# Nanobody substitutions against a MoaD/ThiS family protein

The target is a MoaD/ThiS family protein from Nitrospirota.

Target sequence: MVKILIFGLALREAVEDPEVEITLENATTIRQLLEDFPHHFQGLMPFLHANELMLTINQKISTLDAPVKNGDTLKITHQGGDHHADGAMWQNP

Starting nanobody, numbered sequentially rather than by an antibody scheme: QVQLVESGGGMVQPGGSLRLSCAASGFPIGYYLMSWVRRAPGKGPEWVSTIKFLSDRASYADSVKGRFTISRDNAKNTLYLQMNSLKPEDTALYYCARIDFRGGLPYYSHWGQGTQVTVSS

Modelled complex:
Amino acid sequence: MVKILIFGLALREAVEDPEVEITLENATTIRQLLEDFPHHFQGLMPFLHANELMLTINQKISTLDAPVKNGDTLKITHQGGDHHADGAMWQNP
Amino acid sequence: QVQLVESGGGMVQPGGSLRLSCAASGFPIGYYLMSWVRRAPGKGPEWVSTIKFLSDRASYADSVKGRFTISRDNAKNTLYLQMNSLKPEDTALYYCARIDFRGGLPYYSHWGQGTQVTVSS
Repeated sequence: MVKILIFGLALREAVEDPEVEITLENATTIRQLLEDFPHHFQGLMPFLHANELMLTINQKISTLDAPVKNGDTLKITHQGGDHHADGAMWQNP
Repeated sequence: QVQLVESGGGMVQPGGSLRLSCAASGFPIGYYLMSWVRRAPGKGPEWVSTIKFLSDRASYADSVKGRFTISRDNAKNTLYLQMNSLKPEDTALYYCARIDFRGGLPYYSHWGQGTQVTVSS
């Protein structure tokens, strides 16, 4: 099975379950995984469009085209270069 | 601000073709499951086709497989339905719809007013 962990307050509010386990029939990509389980992941698409997601497979920074197989851990974090500078400013736009 | 506007319907003879368009605004169309749904006179809604949001993968109702093709143009934020080999049974009001999820269950969150397709000799 693949373990999917979603971090960040905004992302966790956009999904119903921030910890998802999915058993794959075959190896796939992050792109295909996200669109094959839209009830889990479609809520993240506004953040993907805004380039606010960081994706890692087994702690390695990855892209949508990265392979995913059973036994992998996918982390999805709320990421932007500017979001690291000041949490207070980020929270008060 | 989310808006869907269908166009391209009309009257056509059996065996003819039409291409429906759905102009979307207020959201990027390529990031959502999008469907065509039709409603024949006096009947409830019937699912026609769905396209995935990150790829061009699509699914079709058995009644339209091989005759209809769903597609999208993300640069124009527009969804299409190419309808070939039209039959009188395809006569309906055609809607394009965005699919959202609540409690893990899909529902049509937005759709337009529809575009009428009439197949008659």

Every structure and outcome here comes from a computer prediction, not a laboratory measurement.

## Trial 1: K52M

What happens when a lysine in the binder's CDR2 loop becomes methionine?

Prediction: K52M ranks higher than the start and becomes the incumbent. Methionine gives up lysine's hydrogen bond to the backbone of target E35 but still rests against that residue, while binder F53 gains a backbone hydrogen bond to it. Packing may matter more here than charge.

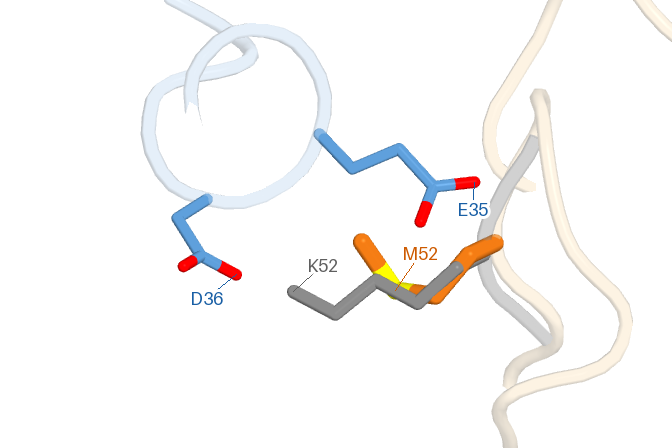
K52M beside target E35 and D36, with the old side chain gray, the new one orange and target residues blue. These views use one predicted model apiece and draw its polar contacts as dashes; the text counts only contacts that most of the models share.

## Trial 2: S55D

How does aspartate compare with serine in CDR2?

Prediction: S55D comes out behind. The backbone hydrogen bond to target E35 survives, but serine's side-chain bond gives way to a negative charge beside the glutamate, which probably repels it.

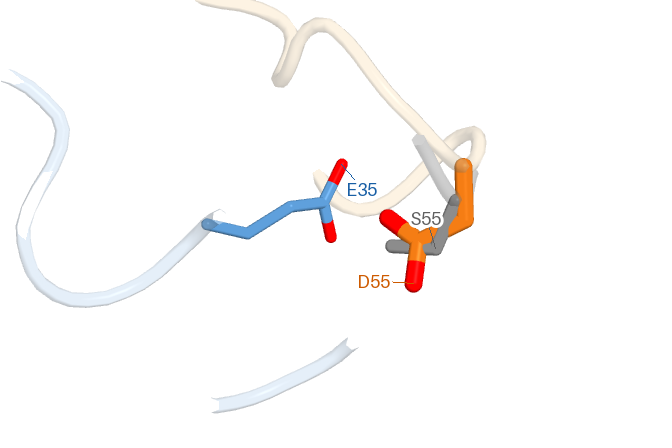
S55D next to target E35.

## Trial 3: Y31F + G103H

What comes of pairing phenylalanine in CDR1 with histidine in CDR3?

Prediction: The pair ranks about level and is not kept. Phenylalanine loses tyrosine's hydrogen bond to target H49 yet still lies against M45, P46 and H49. Histidine preserves glycine's backbone bond to target E16.

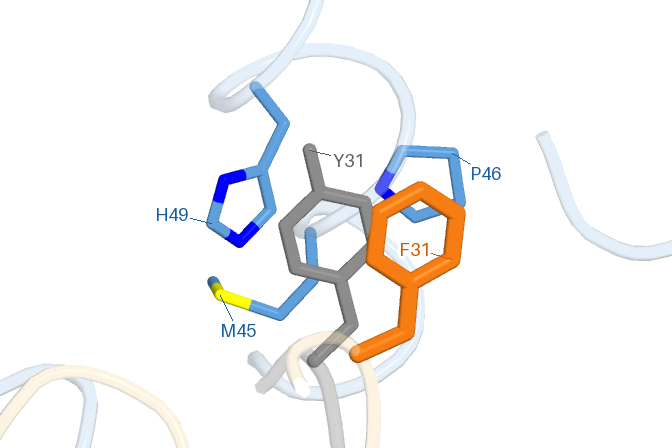
Y31F with target M45, P46 and H49.

## Trial 4: S55G

What if the CDR2 serine shrinks to glycine?

Prediction: S55G ranks far lower, and the binder cannot be placed reliably. Glycine removes the hydroxyl that bonds to target E35 and may also loosen the loop.

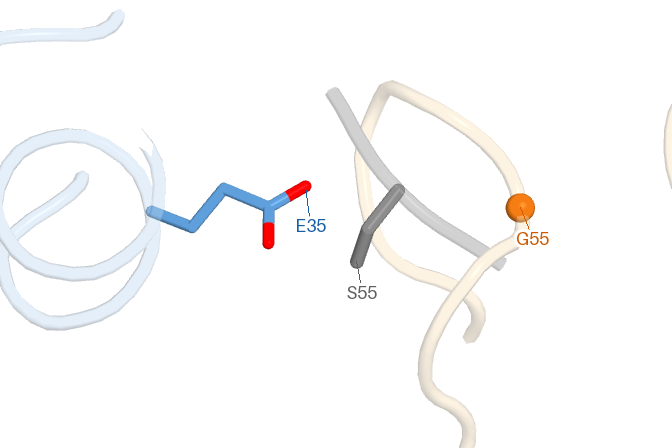
S55G laid onto the earlier design's pose, near target E35.

## Trial 5: Y32N + L33S

How do two smaller, polar residues fare in CDR1?

Prediction: Together they come out far behind, with no dependable binding arrangement. In the incumbent, Y32 touches target Q42, while L33 meets target P38 and bonds to Q42 through its backbone. Lost packing is a plausible cause, though this trial cannot separate the substitutions.

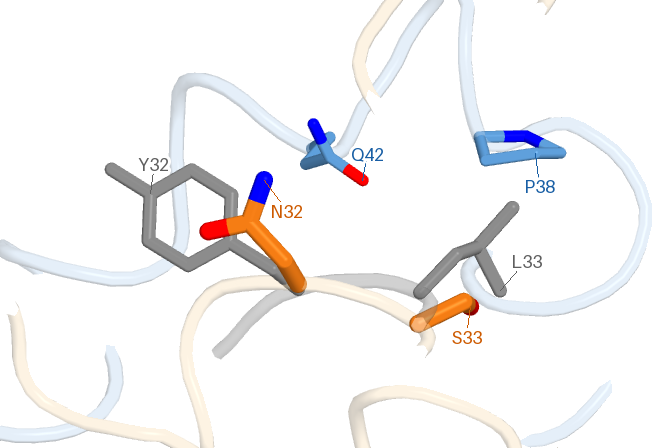
Y32N + L33S with target P38 and Q42.

## Trial 6: L33K

Can lysine stand in for the CDR1 leucine?

Prediction: L33K ranks far below the incumbent. Lysine keeps the contact with target P38 and the backbone bond to Q42, although binder F53 loses touch with target L34. These small changes do not fully explain the drop; the charge may be costly here.

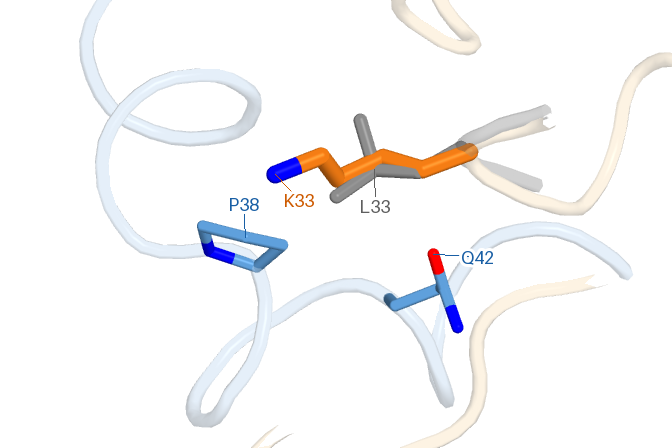
L33K beside target P38 and Q42.

## Trial 7: G104R

What does arginine do in place of a CDR3 glycine?

Prediction: The ranking is essentially unchanged, so glycine stays. A backbone hydrogen bond to target E16 is traded for packing against target H39, perhaps an even exchange.

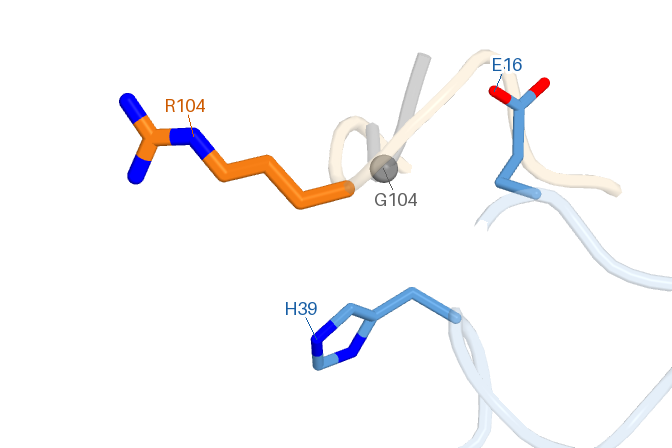
G104R with target E16 and H39.

## Trial 8: Y32G

What follows when CDR1's Y32 becomes glycine?

Prediction: Y32G comes out far behind, and the binder's placement turns uncertain. The ring that lies against target Q42 is gone, suggesting that its bulk supports the interface, the loop's shape or both.

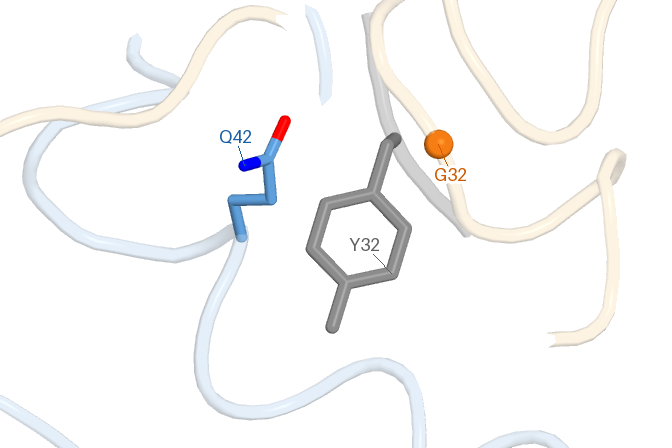
Y32G overlaid on the earlier pose, beside target Q42.

## Trial 9: D100Y

How does tyrosine fare in place of a CDR3 aspartate?

Prediction: D100Y ranks far lower. Aspartate only grazes target Q42, and tyrosine finds no lasting contact. Binder P28 and Y31 gain contacts with target H49 and L48, respectively, but target Q42 loses its bond to the L33 backbone and its packing with F53 and F101. Aspartate may help position the surrounding loops.

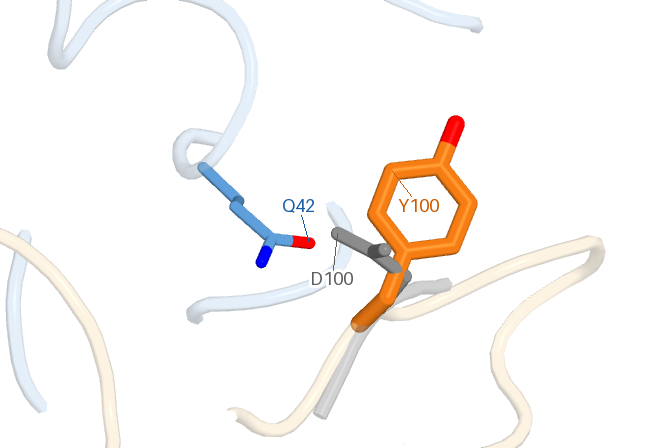
D100Y near target Q42.

## Trial 10: Y31K

What if CDR1's Y31 becomes lysine?

Prediction: This variant falls far behind, without a convincing modelled complex. A flexible, charged chain probably cannot replace the ring lying across target M45, P46 and H49.

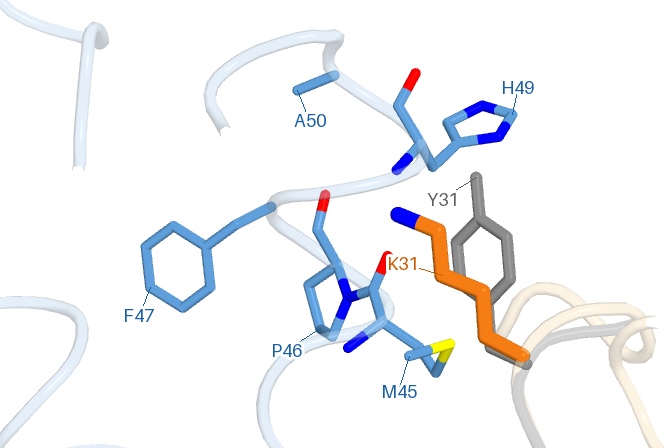
Y31K laid onto the earlier pose, with target M45, P46 and H49.

## Trial 11: Y32Q + F53K

How does glutamine in CDR1 combine with lysine in CDR2?

Prediction: The combination ranks far lower and leaves the binding geometry unresolved. It removes both Y32's ring beside target Q42 and F53's ring among target L34, E35, P38, Q42 and M45. Either loss could be responsible.

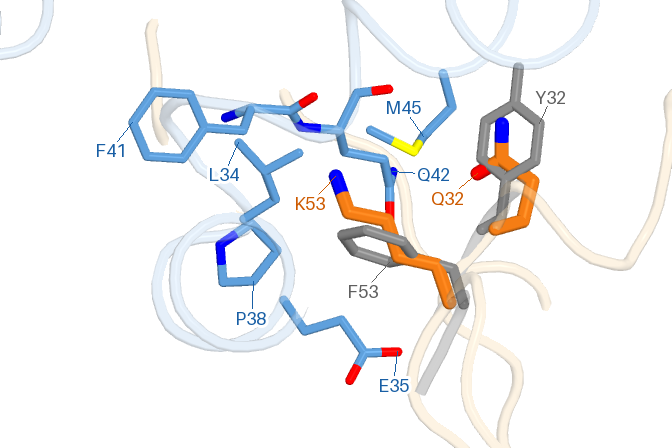
Y32Q + F53K overlaid on the earlier pose, with target L34, E35, P38, Q42 and M45.

## Trial 12: S55N

Does asparagine suit the CDR2 serine's place?

Prediction: S55N ranks lower. It keeps both backbone and side-chain hydrogen bonding to target E35 and adds packing against target R31 and E35, so the contacts do not explain the result. Serine may simply fit better.

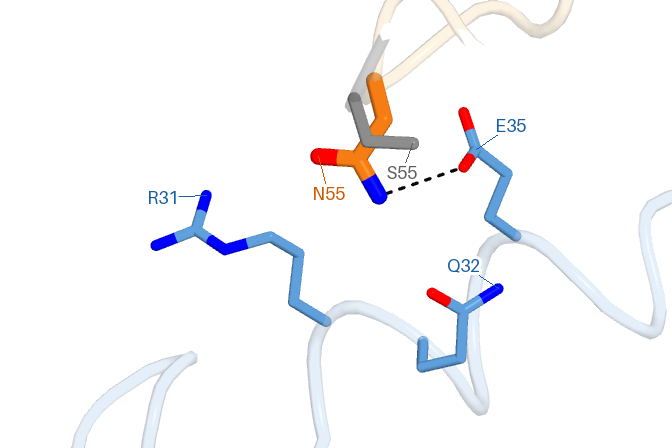
S55N among target R31, Q32 and E35.

## Trial 13: M52L

How does leucine compare with the new CDR2 methionine?

Prediction: The two roughly tie, and methionine remains. Both lean on target E35, consistent with either nonpolar side chain serving here.

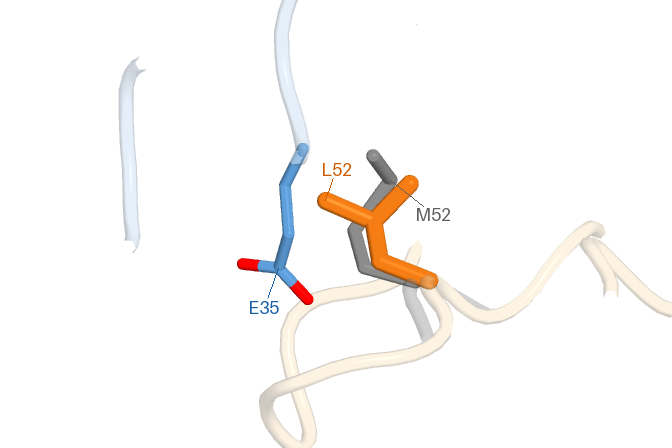
M52L beside target E35.

## Trial 14: Y31R

What about arginine at CDR1 position 31?

Prediction: Y31R comes out far behind, with no trustworthy placement. Since phenylalanine is tolerated and lysine is not, the target's M45, P46 and H49 patch appears to prefer an uncharged aromatic ring.

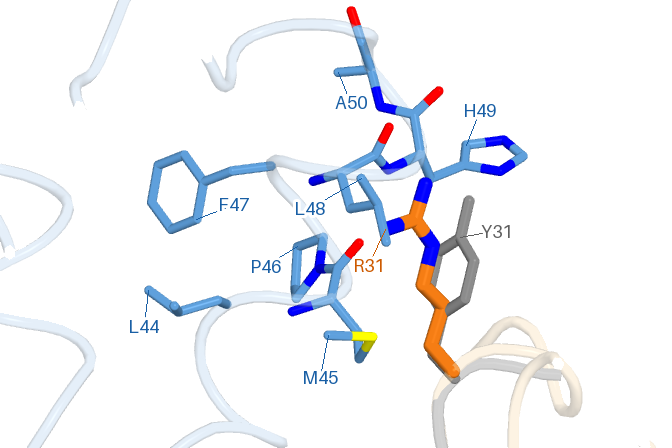
Y31R laid onto the earlier pose, near target M45, P46 and H49.

## Trial 15: L54H

Can histidine take over from the CDR2 leucine?

Prediction: L54H ranks far lower, and the complex becomes uncertain. Leucine nestles among target R31, L34, E35, M45 and L48, a largely hydrophobic site that probably suits a polar ring poorly.

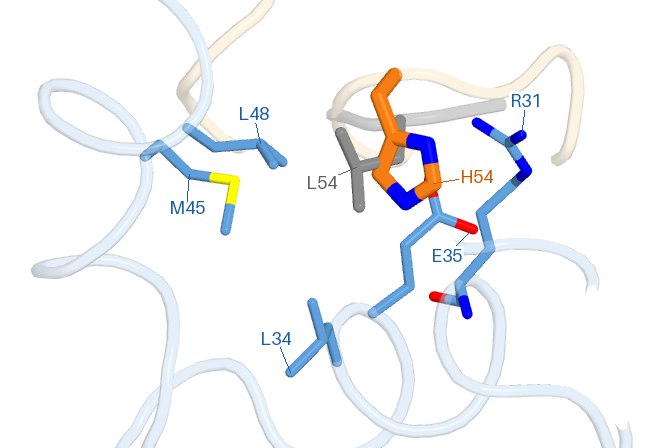
L54H overlaid on the earlier pose, among target R31, L34, E35, M45 and L48.

## Trial 16: G30W

What happens when a CDR1 glycine grows into tryptophan?

Prediction: G30W comes out ahead and joins K52M in the incumbent. Glycine has no consistent contact, whereas tryptophan reaches target H49. Its broad ring likely extends the packing that binder Y31 provides.

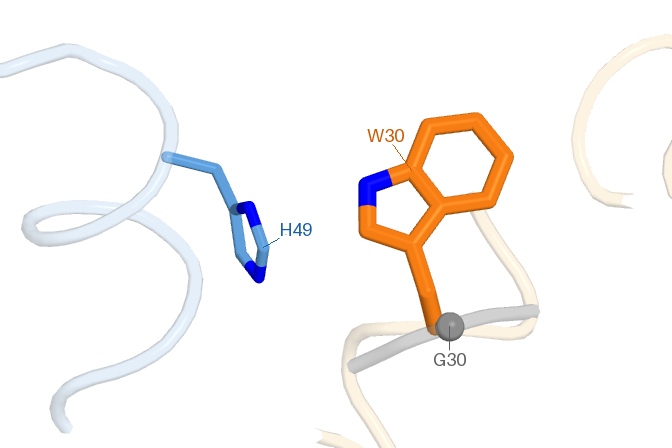
G30W next to target H49.

## Trial 17: D56T + I99V

What do threonine in CDR2 and valine in CDR3 do together?

Prediction: The pair ranks higher, and both substitutions carry forward. Position 56 makes no persistent contact before or after, and valine retains isoleucine's backbone bond to target Q42. Binder L54 gains a backbone hydrogen bond to target R31, suggesting an indirect effect that cannot be assigned to either substitution alone.

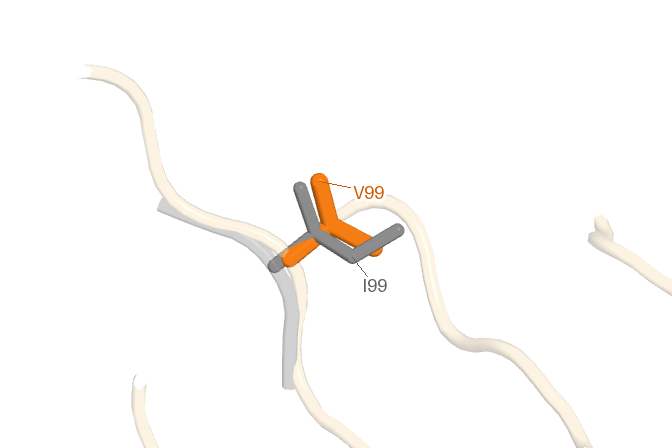
I99V, with no target residue close enough to draw.

## Trial 18: L54D

How does aspartate fare at CDR2 position 54?

Prediction: L54D lands far behind the incumbent. Leucine's packing and backbone bonds vanish, leaving a negative charge near target E35. Binder M52 also loses its contact with E35, and F53 its bond to E35 and packing against L34. As with histidine, polarity seems unwelcome here.

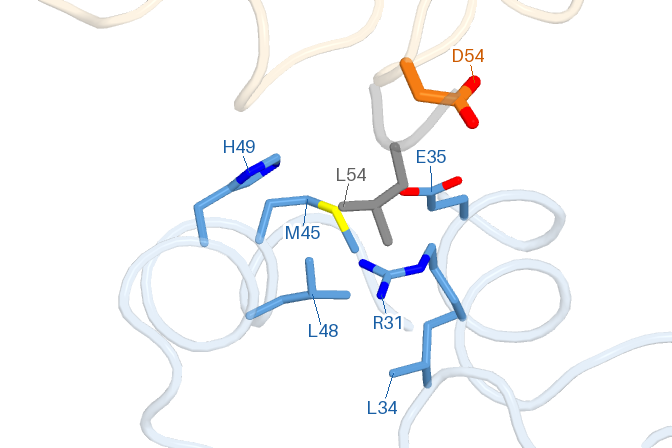
L54D among target R31, L34, E35, M45 and L48.

## Trial 19: F53Y

What does adding a hydroxyl to the CDR2 phenylalanine change?

Prediction: F53Y finishes about even and is not adopted. The ring keeps the same neighbors, and a hydrogen bond to the backbone of target L34 appears as the bond to E35 disappears.

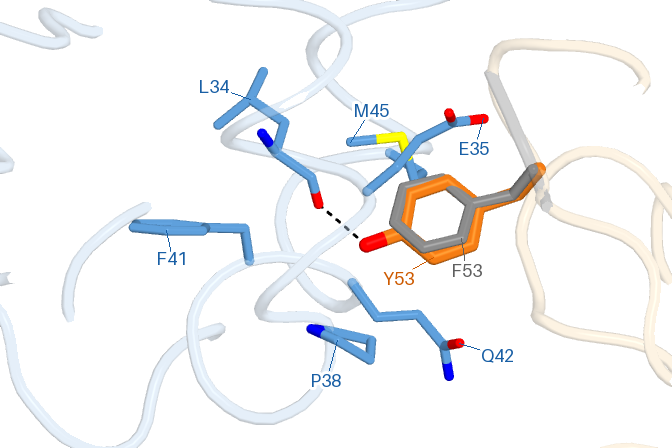
F53Y with target L34, E35, P38, Q42 and M45.

## The final design: G30W + K52M + D56T + I99V

The best design overall ranks far higher than the start, and its interface is predicted with confidence.

Final sequence: QVQLVESGGGMVQPGGSLRLSCAASGFPIWYYLMSWVRRAPGKGPEWVSTIMFLSTRASYADSVKGRFTISRDNAKNTLYLQMNSLKPEDTALYYCARVDFRGGLPYYSHWGQGTQVTVSS

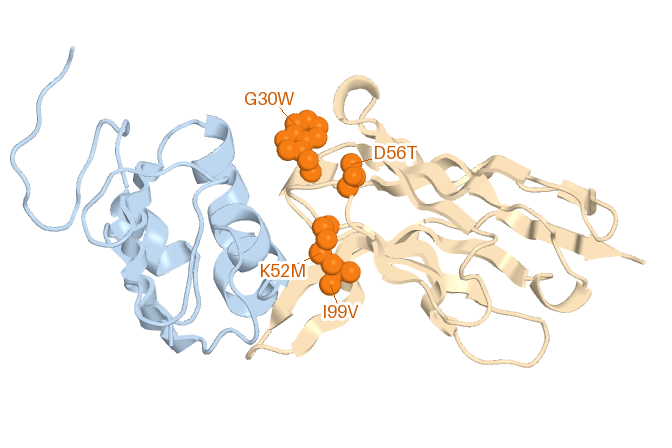
The whole final complex, with the target pale blue, the binder pale orange and side chains that differ from the start as orange spheres.

## What this target wants from a binder

The predictions favor aromatic and nonpolar side chains against the target's helical surface. In CDR2, that means phenylalanine or tyrosine at 53 and leucine at 54, covering the area around target L34 and M45. In CDR1, it means an aromatic ring at 31, tyrosine at 32 and leucine at 33, with tryptophan at 30 extending the contact with target H49.

Around target E35, they favor methionine or leucine over lysine at binder position 52, and serine at 55. Binder R57 forms modelled salt bridges with target E35 and D36, and binder F101 meets target P38, H39 and Q42, though neither position is varied. T56 and V99 are favored as a pair, while 103 and 104 tolerate the larger residues tried.

The predictions argue against positive charge at binder positions 31 and 33, polar residues at 54, and glycine at 32 or 55. They also disfavor aspartate or asparagine at 55, and tyrosine in place of D100, a residue that seems to matter despite scarcely meeting the target.